User: The target is a DUF2299 domain-containing protein from Metallosphaera: MNDSEKVLDDKLRGWLGDLGLKVWTPAGAKEHLHLSSTPQQGGPVIDVIRPTNLTPFYIVGMGIGIHQSHQDSLRKMSTSERKSFINEIKYFLLEMELDVAFFPLNQEIPQVINVSKIVMMNGLKANKFLEAYYAVKNGGAYVLMRFAESFGNQAEKVDTKYG
The starting design is a 93-residue minibinder: MEEILKSASTAFGDAANIFLIYLVSNQSSGNEKLDPKYLAKLKKYIDEYVELLAMTKPSEKEIKEYLEDAREVLDNEELFERLEEKMEEVLKR

Predicted starting complex, target first:
């Protein structure tokens, strides 16, 4: 890692701090850079990750744990209805230019939905970083609202951190 | 184990694996075909991500290995064919 990359890593911490967010690195994090952030009053956790010191980008992401009762509701749907529900989420997030992944891979019932966006380090400024940050936040909010609207509110049991 | 982890941590490898995970998650599974409009958007997305991957200046070996891995996990032939086409264009640059 060169000095200009270390400077940019430090700028990210500052940009998140300027928003008044609670910012930390999770215990046991193995990535070269892993900044978690959330509003001071609480809320979904958004991660900023640079996997290795050779990686030329940051990943801004939100992992959404799907409550067991919602997983059960999905399991009770017909295959056609379930695929339509999941595809609608995929289509909407793609329109927002966001990456979405469902875990476990190749399973019909997701346990975690990860919404993310990659930002390249070269030429990165605060405005482009924050655009990605808020896009991920909005995409995550969309996923949460879709589940709540379809299967009811399980807010006390919903795990919005993937990790 | 350490050498394997370092190989997986190359700039190309990191970006390509993330993108491959995305494609696997978004390809249709089961008996239904992807909606043609959605498929078109995914192909455009492949084009854009391959340009990002090209910025890492991957070797011919890295690209070939990536396509072999992608072939094993991508069930949607049209997505794989587009990915292969675009990655092979990178080799010609």
């Amino acid at each position: 890692m060169n000095d200009s990359e270390k400077v940019l890593d430090d700028k990210l911490r500052g940009w998140l701090g300027d928003l008044g967010l609670k910012v930390w690195t999770p215990a046991g994090a193995k990535e070269h850079l892993h900044l978690s952030s959330t509003p001071q009053q609480g809320g979904p956790v958004i991660d900023v990750i640079r996997p290795t010191n050779l990686t030329p980008f940051y990943i801004v992401g939100m992992g959404i744990g799907i409550h067991q009762s919602h997983q059960d509701s999905l399991r009770k749907m017909s295959t056609s209805e379930r695929k339509s529900f999941i595809n609608e989420i995929k289509y909407f997030l793609l329109e927002m230019e966001l990456d979405v992944a469902f875990f476990p891979l190749n399973q019909e019932i997701p346990q975690v939905i990860n919404v993310s966006k990659i930002v390249m380090m070269n030429g990165l400024k605060a405005n482009k970083f924050l655009e990605a940050y808020y896009a991920v936040k909005n995409g995550g909010a969309y996923v949460l609202m879709r589940f709540a609207e379809s299967f009811g509110n399980q807010a006390e049991k919903v795990d919005t951190k993937y990790g | 184990m350490e050498e394997i982890l370092k190989s997986a941590s190359t700039a190309f490898g990191d970006a390509a694996n993330i993108f491959l995970i995305y494609l696997v998650s978004n390809q249709s599974s089961g008996n239904e075909k992807l909606d043609p409009k959605y498929l078109a958007k995914l192909k455009k997305y492949i084009d854009e991500y391959v340009e990002l991957l090209a910025m890492t200046k991957p070797s011919e070996k890295e690209i070939k290995e990536y396509l072999e891995d992608a072939r094993e996990v991508l069930d949607n032939e049209e997505l794989f064919e587009r990915l292969e086409e675009k990655m092979e264009e990178v080799l010609k640059r």
Where do they meet?

Advisor: The binder's first helix lies across target strand residues, including F57 and D99 to F103, and nearby loops. Its second helix runs from the target's helical K90, Y91, L94 and E95 toward I118 and M120. All structures and binding effects here are computed estimates, untested by experiment.

User: Following V24L and Q27S in the binder, how does it compare with the start?

Advisor: It is predicted to bind comparably. Both first-helix residues only graze target N106, with Q27 also brushing K90, and neither replacement keeps a steady contact. The start remains the current lead, the design each trial builds on.

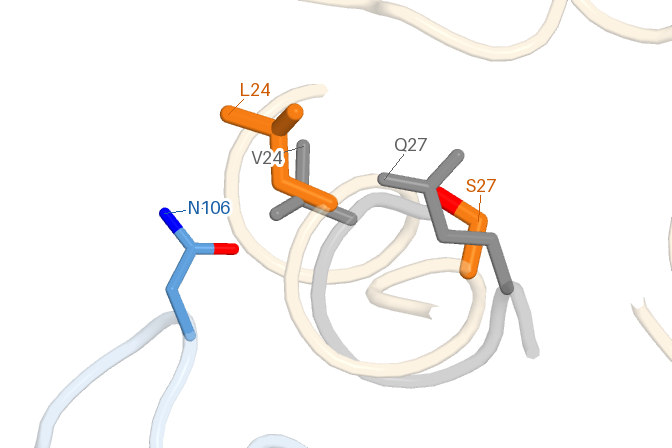
V24L and Q27S near target N106, with old side chains gray, new ones orange and target residues blue. Each close-up shows one of several predicted models, with close polar atoms joined by dashes; a bond that most other predictions lack is treated as absent in the text.

User: Would D14K with L52I hurt binding?

Advisor: No, the pair should help, and it enters the current lead. In the first helix, D14 hydrogen-bonds to target T52 and T55, whereas K14 rests against P51 and T52. In the second, I52 keeps leucine's contact with target M120 and adds F57. Extra nonpolar contact may explain the gain, though neither substitution can be credited alone.

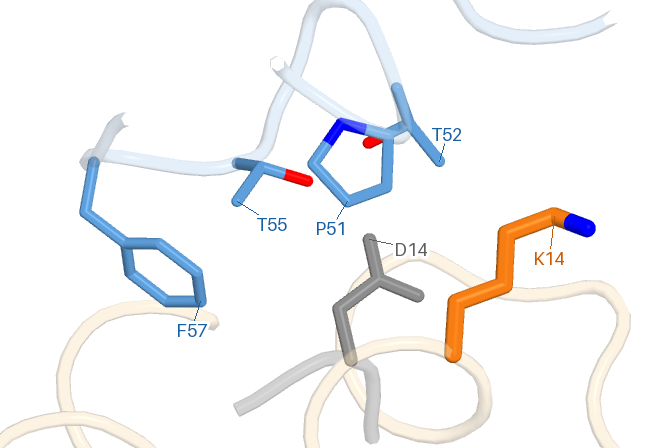
D14K beside target P51, T52 and T55.

User: What consequence does Y22N have?

Advisor: Essentially none is predicted, so the current lead stands. First-helix Y22 touches target D99, V100 and A101 and hydrogen-bonds to S116. Asparagine retains only D99, suggesting the ring is dispensable here.

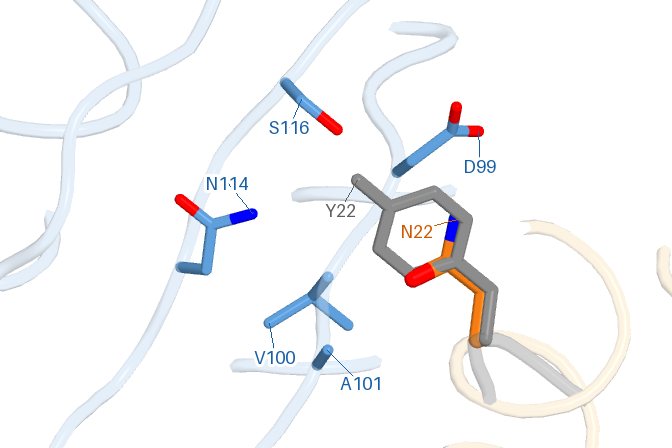
Y22N with target D99, V100, A101 and S116.

User: Assume I21F and S25V are introduced. Is binding predicted to drop?

Advisor: Yes, steeply. In the first helix, I21 lies against target F103 and L105, while S25 sits on target A101 and hydrogen-bonds to the F102 backbone. The variant has no reliable bound arrangement, so its contacts cannot be read.

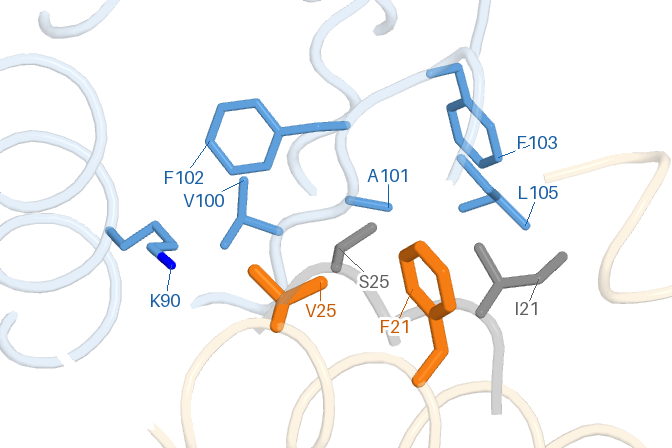
S25V and I21F among target A101, F102, F103 and L105.

User: Does S25L alone loosen the binder's hold?

Advisor: Yes, the predicted hold is much weaker, again without a dependable placement. Leucine is bulkier than serine and lacks its hydroxyl, so it probably suits this close approach to the target backbone poorly.

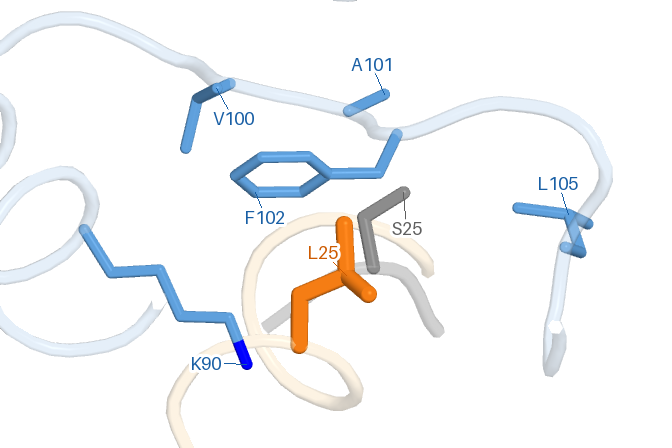
S25L near target K90, A101 and F102.

User: How does a trial of F19L and E32Q compare with the current lead?

Advisor: Its modelled binding is far worse. First-helix F19 reaches target I118, which leucine does not. Binder loop residue E32 forms a salt bridge with target K83, which neutral glutamine merely brushes. Either loss could matter.

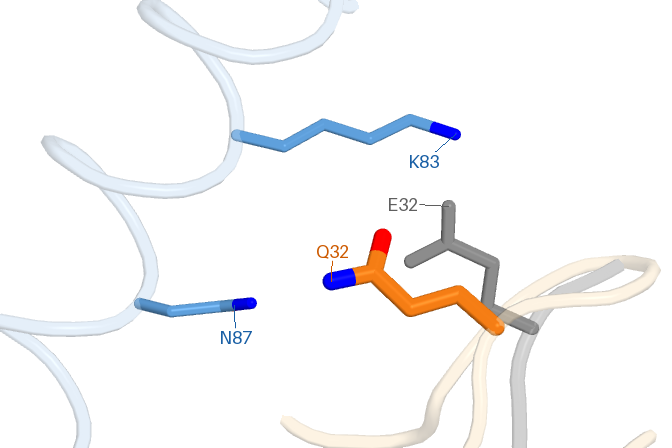
E32Q with target K83 and N87.

User: Would L5I with Y49W hurt?

Advisor: No, they are expected to help, and both are carried forward. Binder loop position 5 makes no stable contact either way. Second-helix Y49 has none in the preceding lead, but W49 reaches target I118. The larger ring covering a hydrophobic side chain is a plausible cause, though not isolated.

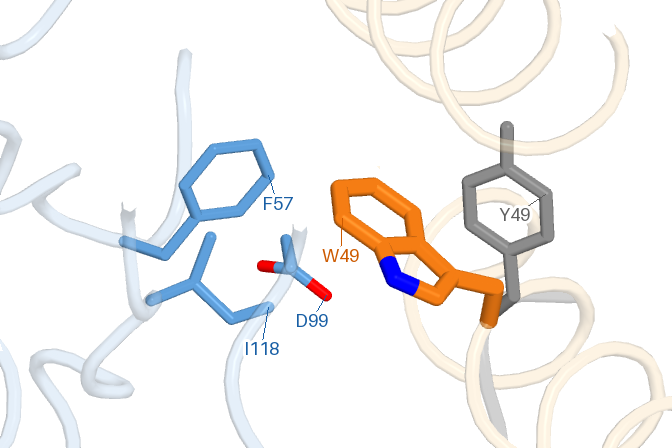
Y49W near target F57, D99 and I118.

User: What do S25K and N26M do to binding?

Advisor: It becomes much weaker in the prediction. Beforehand, S25 bonds to the target's F102 backbone and neighbouring N26 skims target K90 and V100. Afterwards the binder cannot be placed with confidence, consistent with crowding at position 25.

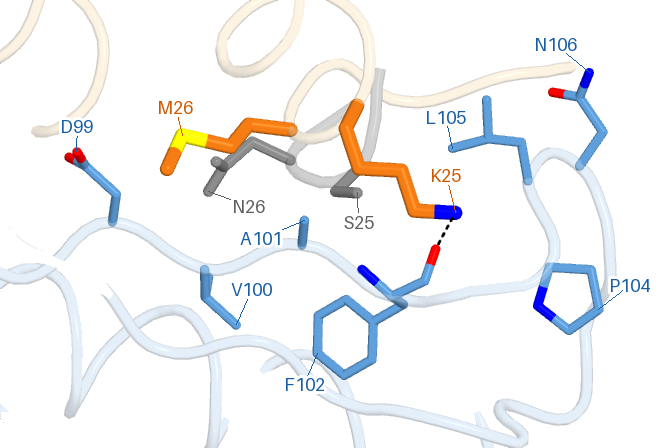
S25K and N26M beside target V100, A101 and F102.

User: Suppose M1W and A15M go in. Does predicted binding fall?

Advisor: Yes, sharply. The binder's terminal M1 touches target F103, while tryptophan finds no lasting partner. In the first helix, M15 keeps alanine's contact with target F57 and adds P56. The lost contact or the added bulk could be responsible.

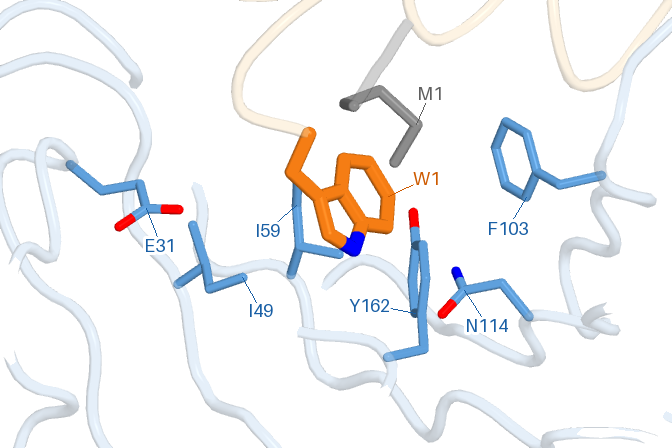
M1W with target I49, I59 and F103.

User: Do I21S and L42E reduce the hold on the target?

Advisor: Yes, the computed hold is greatly reduced. S21 still meets target F103 and L105, but offers less nonpolar surface than isoleucine. Second-helix L42 rests on target L94, which glutamate hardly reaches. Both put polar groups by hydrophobic patches, a likely cost.

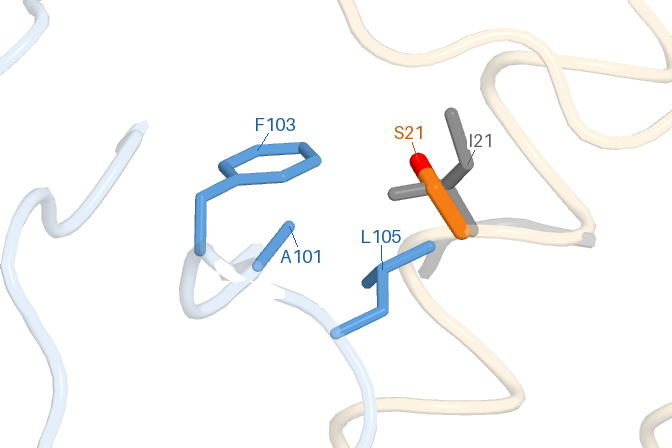
I21S beside target A101, F103 and L105.

User: Following A15L and K41L, how does the binder compare?

Advisor: It is predicted to bind far worse than the current lead. L15 touches target F57, as alanine does. Second-helix K41 lies along target L94 and forms a salt bridge with E95, whereas leucine only touches E95. Binder K37 picks up a bridge to E95, so lost charge pairing may not be the whole explanation.

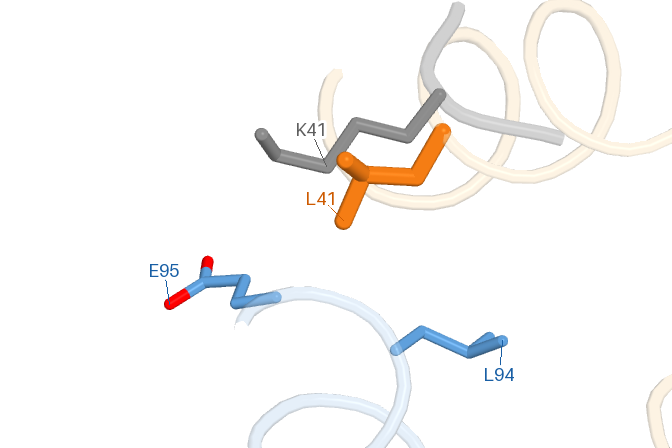
K41L with target L94 and E95.

User: Would Y45K hurt how the binder sticks?

Advisor: No, it should help, and it joins the current lead. Second-helix Y45 hydrogen-bonds to target D99. Lysine makes a salt bridge there and also lies against target L94. It probably suits this spot because its charged tip complements the acid while its hydrocarbon stem covers the leucine.

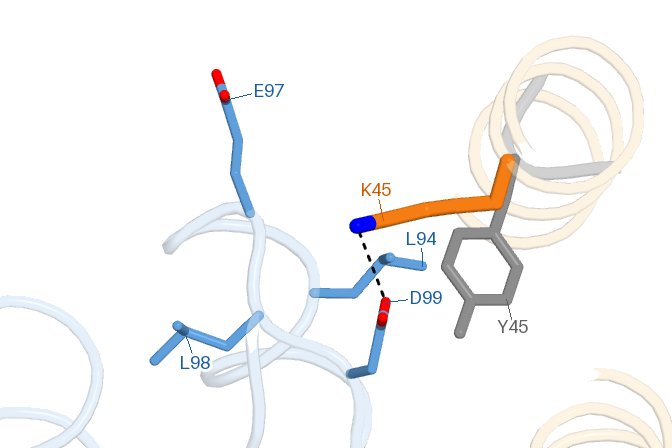
Y45K beside target L94 and D99.

User: What is the consequence of S25L with Y38I?

Advisor: Predicted binding becomes far weaker. The binder shifts, and L25 meets target F103 and L105, giving up serine's hydrogen bonds. In the second helix, I38 keeps tyrosine's contacts with target K90 and Y91 but trades L94 for N87. S25L is damaging alone, so the effect of Y38I is unclear.

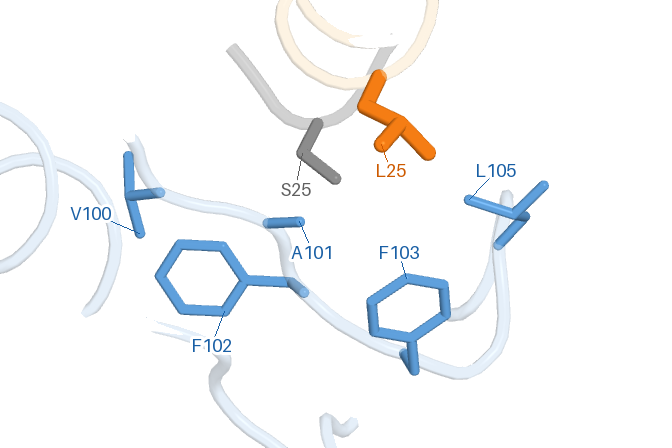
S25L among target F102, F103 and L105.

User: Assume Y22N and S25Q are combined. Is binding expected to drop?

Advisor: Yes, by a lot. N22 loses target A101 and S116 but bonds to the V100 backbone. Q25 preserves serine's hydrogen bonds, yet binder I21 loses target F103 and binder N26 loses its bond to target V100. Since Y22N is neutral in an earlier lead, glutamine's size is the likelier cause.

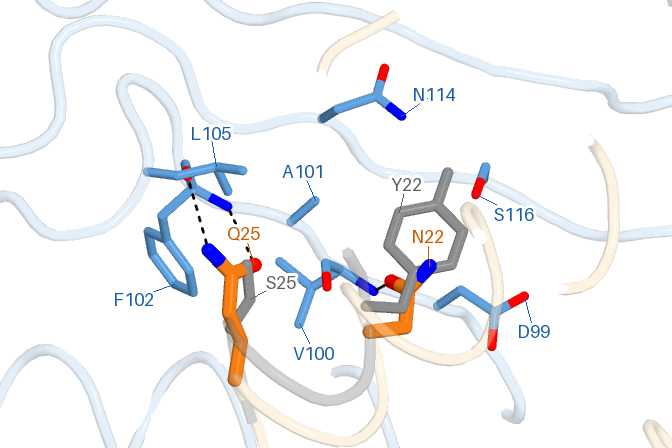
S25Q and Y22N with target D99, V100, F102 and S116.

User: Do E2K and I21F weaken the hold?

Advisor: Yes, the modelled hold is far weaker. Binder loop position 2 moves from target L105 to N106, and F21 keeps target L105 but loses F103. The rigid ring may fit less well than isoleucine, although the charge reversal could contribute.

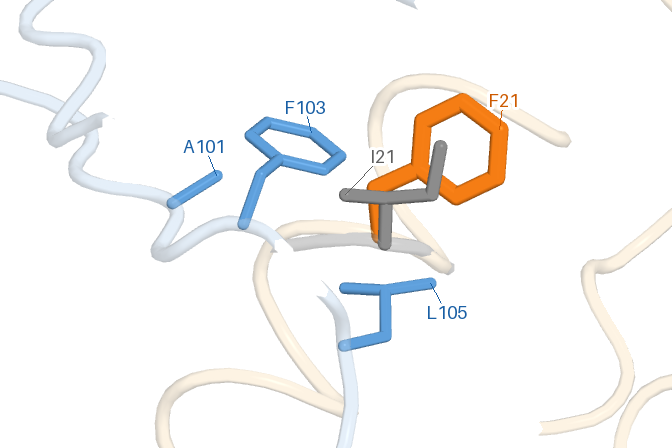
I21F near target A101, F103 and L105.

User: With A11G and S29H, how does the binder fare against the current lead?

Advisor: Its predicted binding is much worse. First-helix A11 rests on target L54, which glycine scarcely touches. Binder loop residue S29 grazes target K83, while histidine meets N106. Glycine removes a methyl group and tends to destabilize helices, but this trial cannot separate the two substitutions.

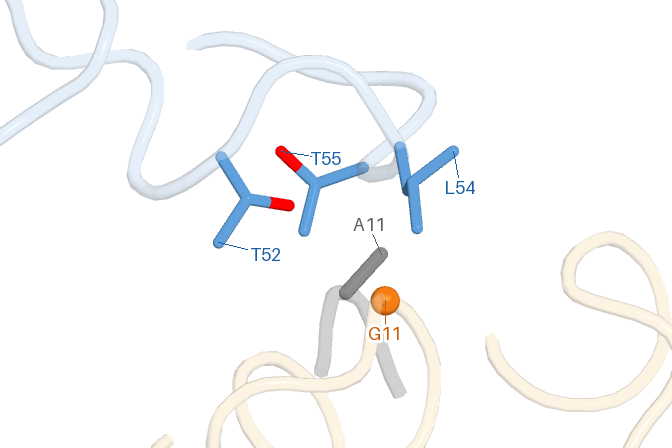
A11G beside target T52, L54 and T55.

User: Would K14Y hurt binding?

Advisor: Yes, it is predicted to hurt badly. Tyrosine keeps lysine's contact with target P51, loses T52 and hydrogen-bonds to target E31. Binder E2 and I4 also lose target L105, so accommodating the ring may disturb packing elsewhere.

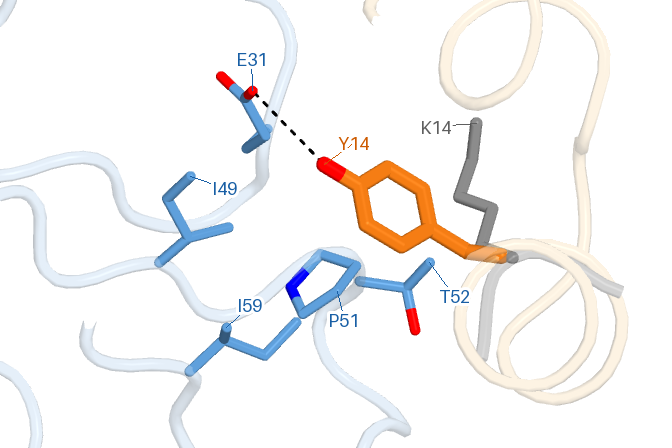
K14Y with target E31, P51 and T52.

User: What effect do S25H and M55Q have?

Advisor: Computed binding becomes much weaker. H25 retains serine's hydrogen bonds and adds packing against target F102 and L105, but binder N26 loses its bond to target V100. Second-helix Q55 touches target P56 and M120, as methionine does. Crowding at 25 or polarity at 55 could explain the result.

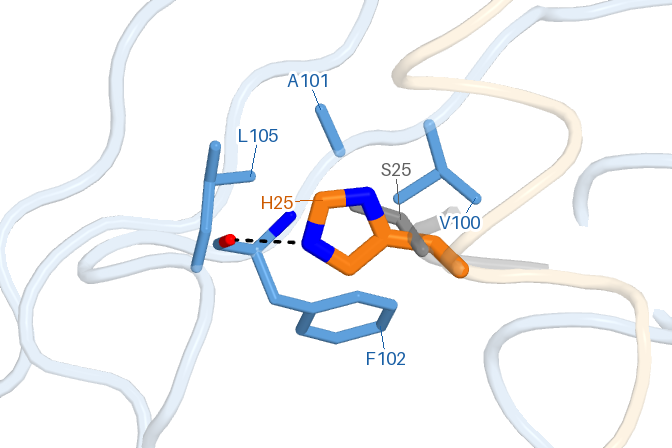
S25H among target V100, A101, F102 and L105.

User: Which design ranks highest overall, and what does this target want?

Advisor: The best carries L5I, D14K, Y45K, Y49W and L52I: MEEIIKSASTAFGKAANIFLIYLVSNQSSGNEKLDPKYLAKLKKKIDEWVEILAMTKPSEKEIKEYLEDAREVLDNEELFERLEEKMEEVLKR
It is predicted to bind far better than the start, with a confidently modelled interface.

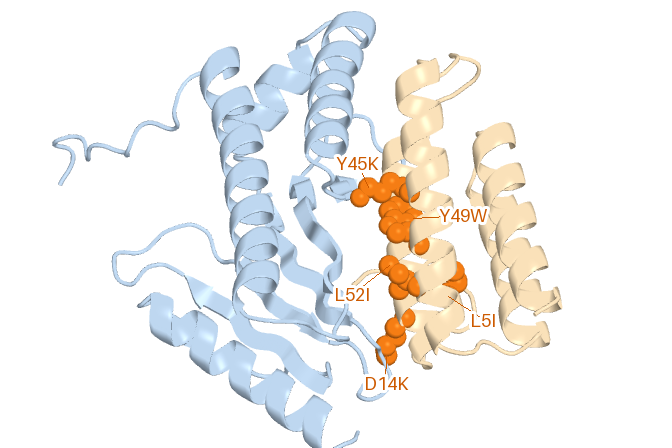
The final complex, with the target pale blue, the binder pale orange and side chains that differ from the start as orange spheres.

On the binder's first helix, the predictions favor a small serine at 25, close to target A101 and the F102 backbone. Every variant with a larger residue there fares far worse, though only leucine is tried alone. They also favor K14 over tyrosine beside target P51 and T52. Paired trials suggest keeping I21 against target F103 and L105, F19 against target I118, and alanines at 11 and 15 against target L54 and F57. Position 22 tolerates asparagine.

On the second helix, the clearest preference is K45, pairing with target D99. Binder Y38, K41 and L42 surround target L94, with K41 also bridging to E95, while binder I52 and M55 cover target M120. W49 belongs to a favorable pair but has no steady contact in the final model. Overall, the predictions favor lysines facing the target's D99 and E95 and closely fitting nonpolar side chains on its hydrophobic patches. They argue against bulk at binder position 25 and, less certainly, against bulk at 15 and 21 or polar residues at 21, 42 and 55.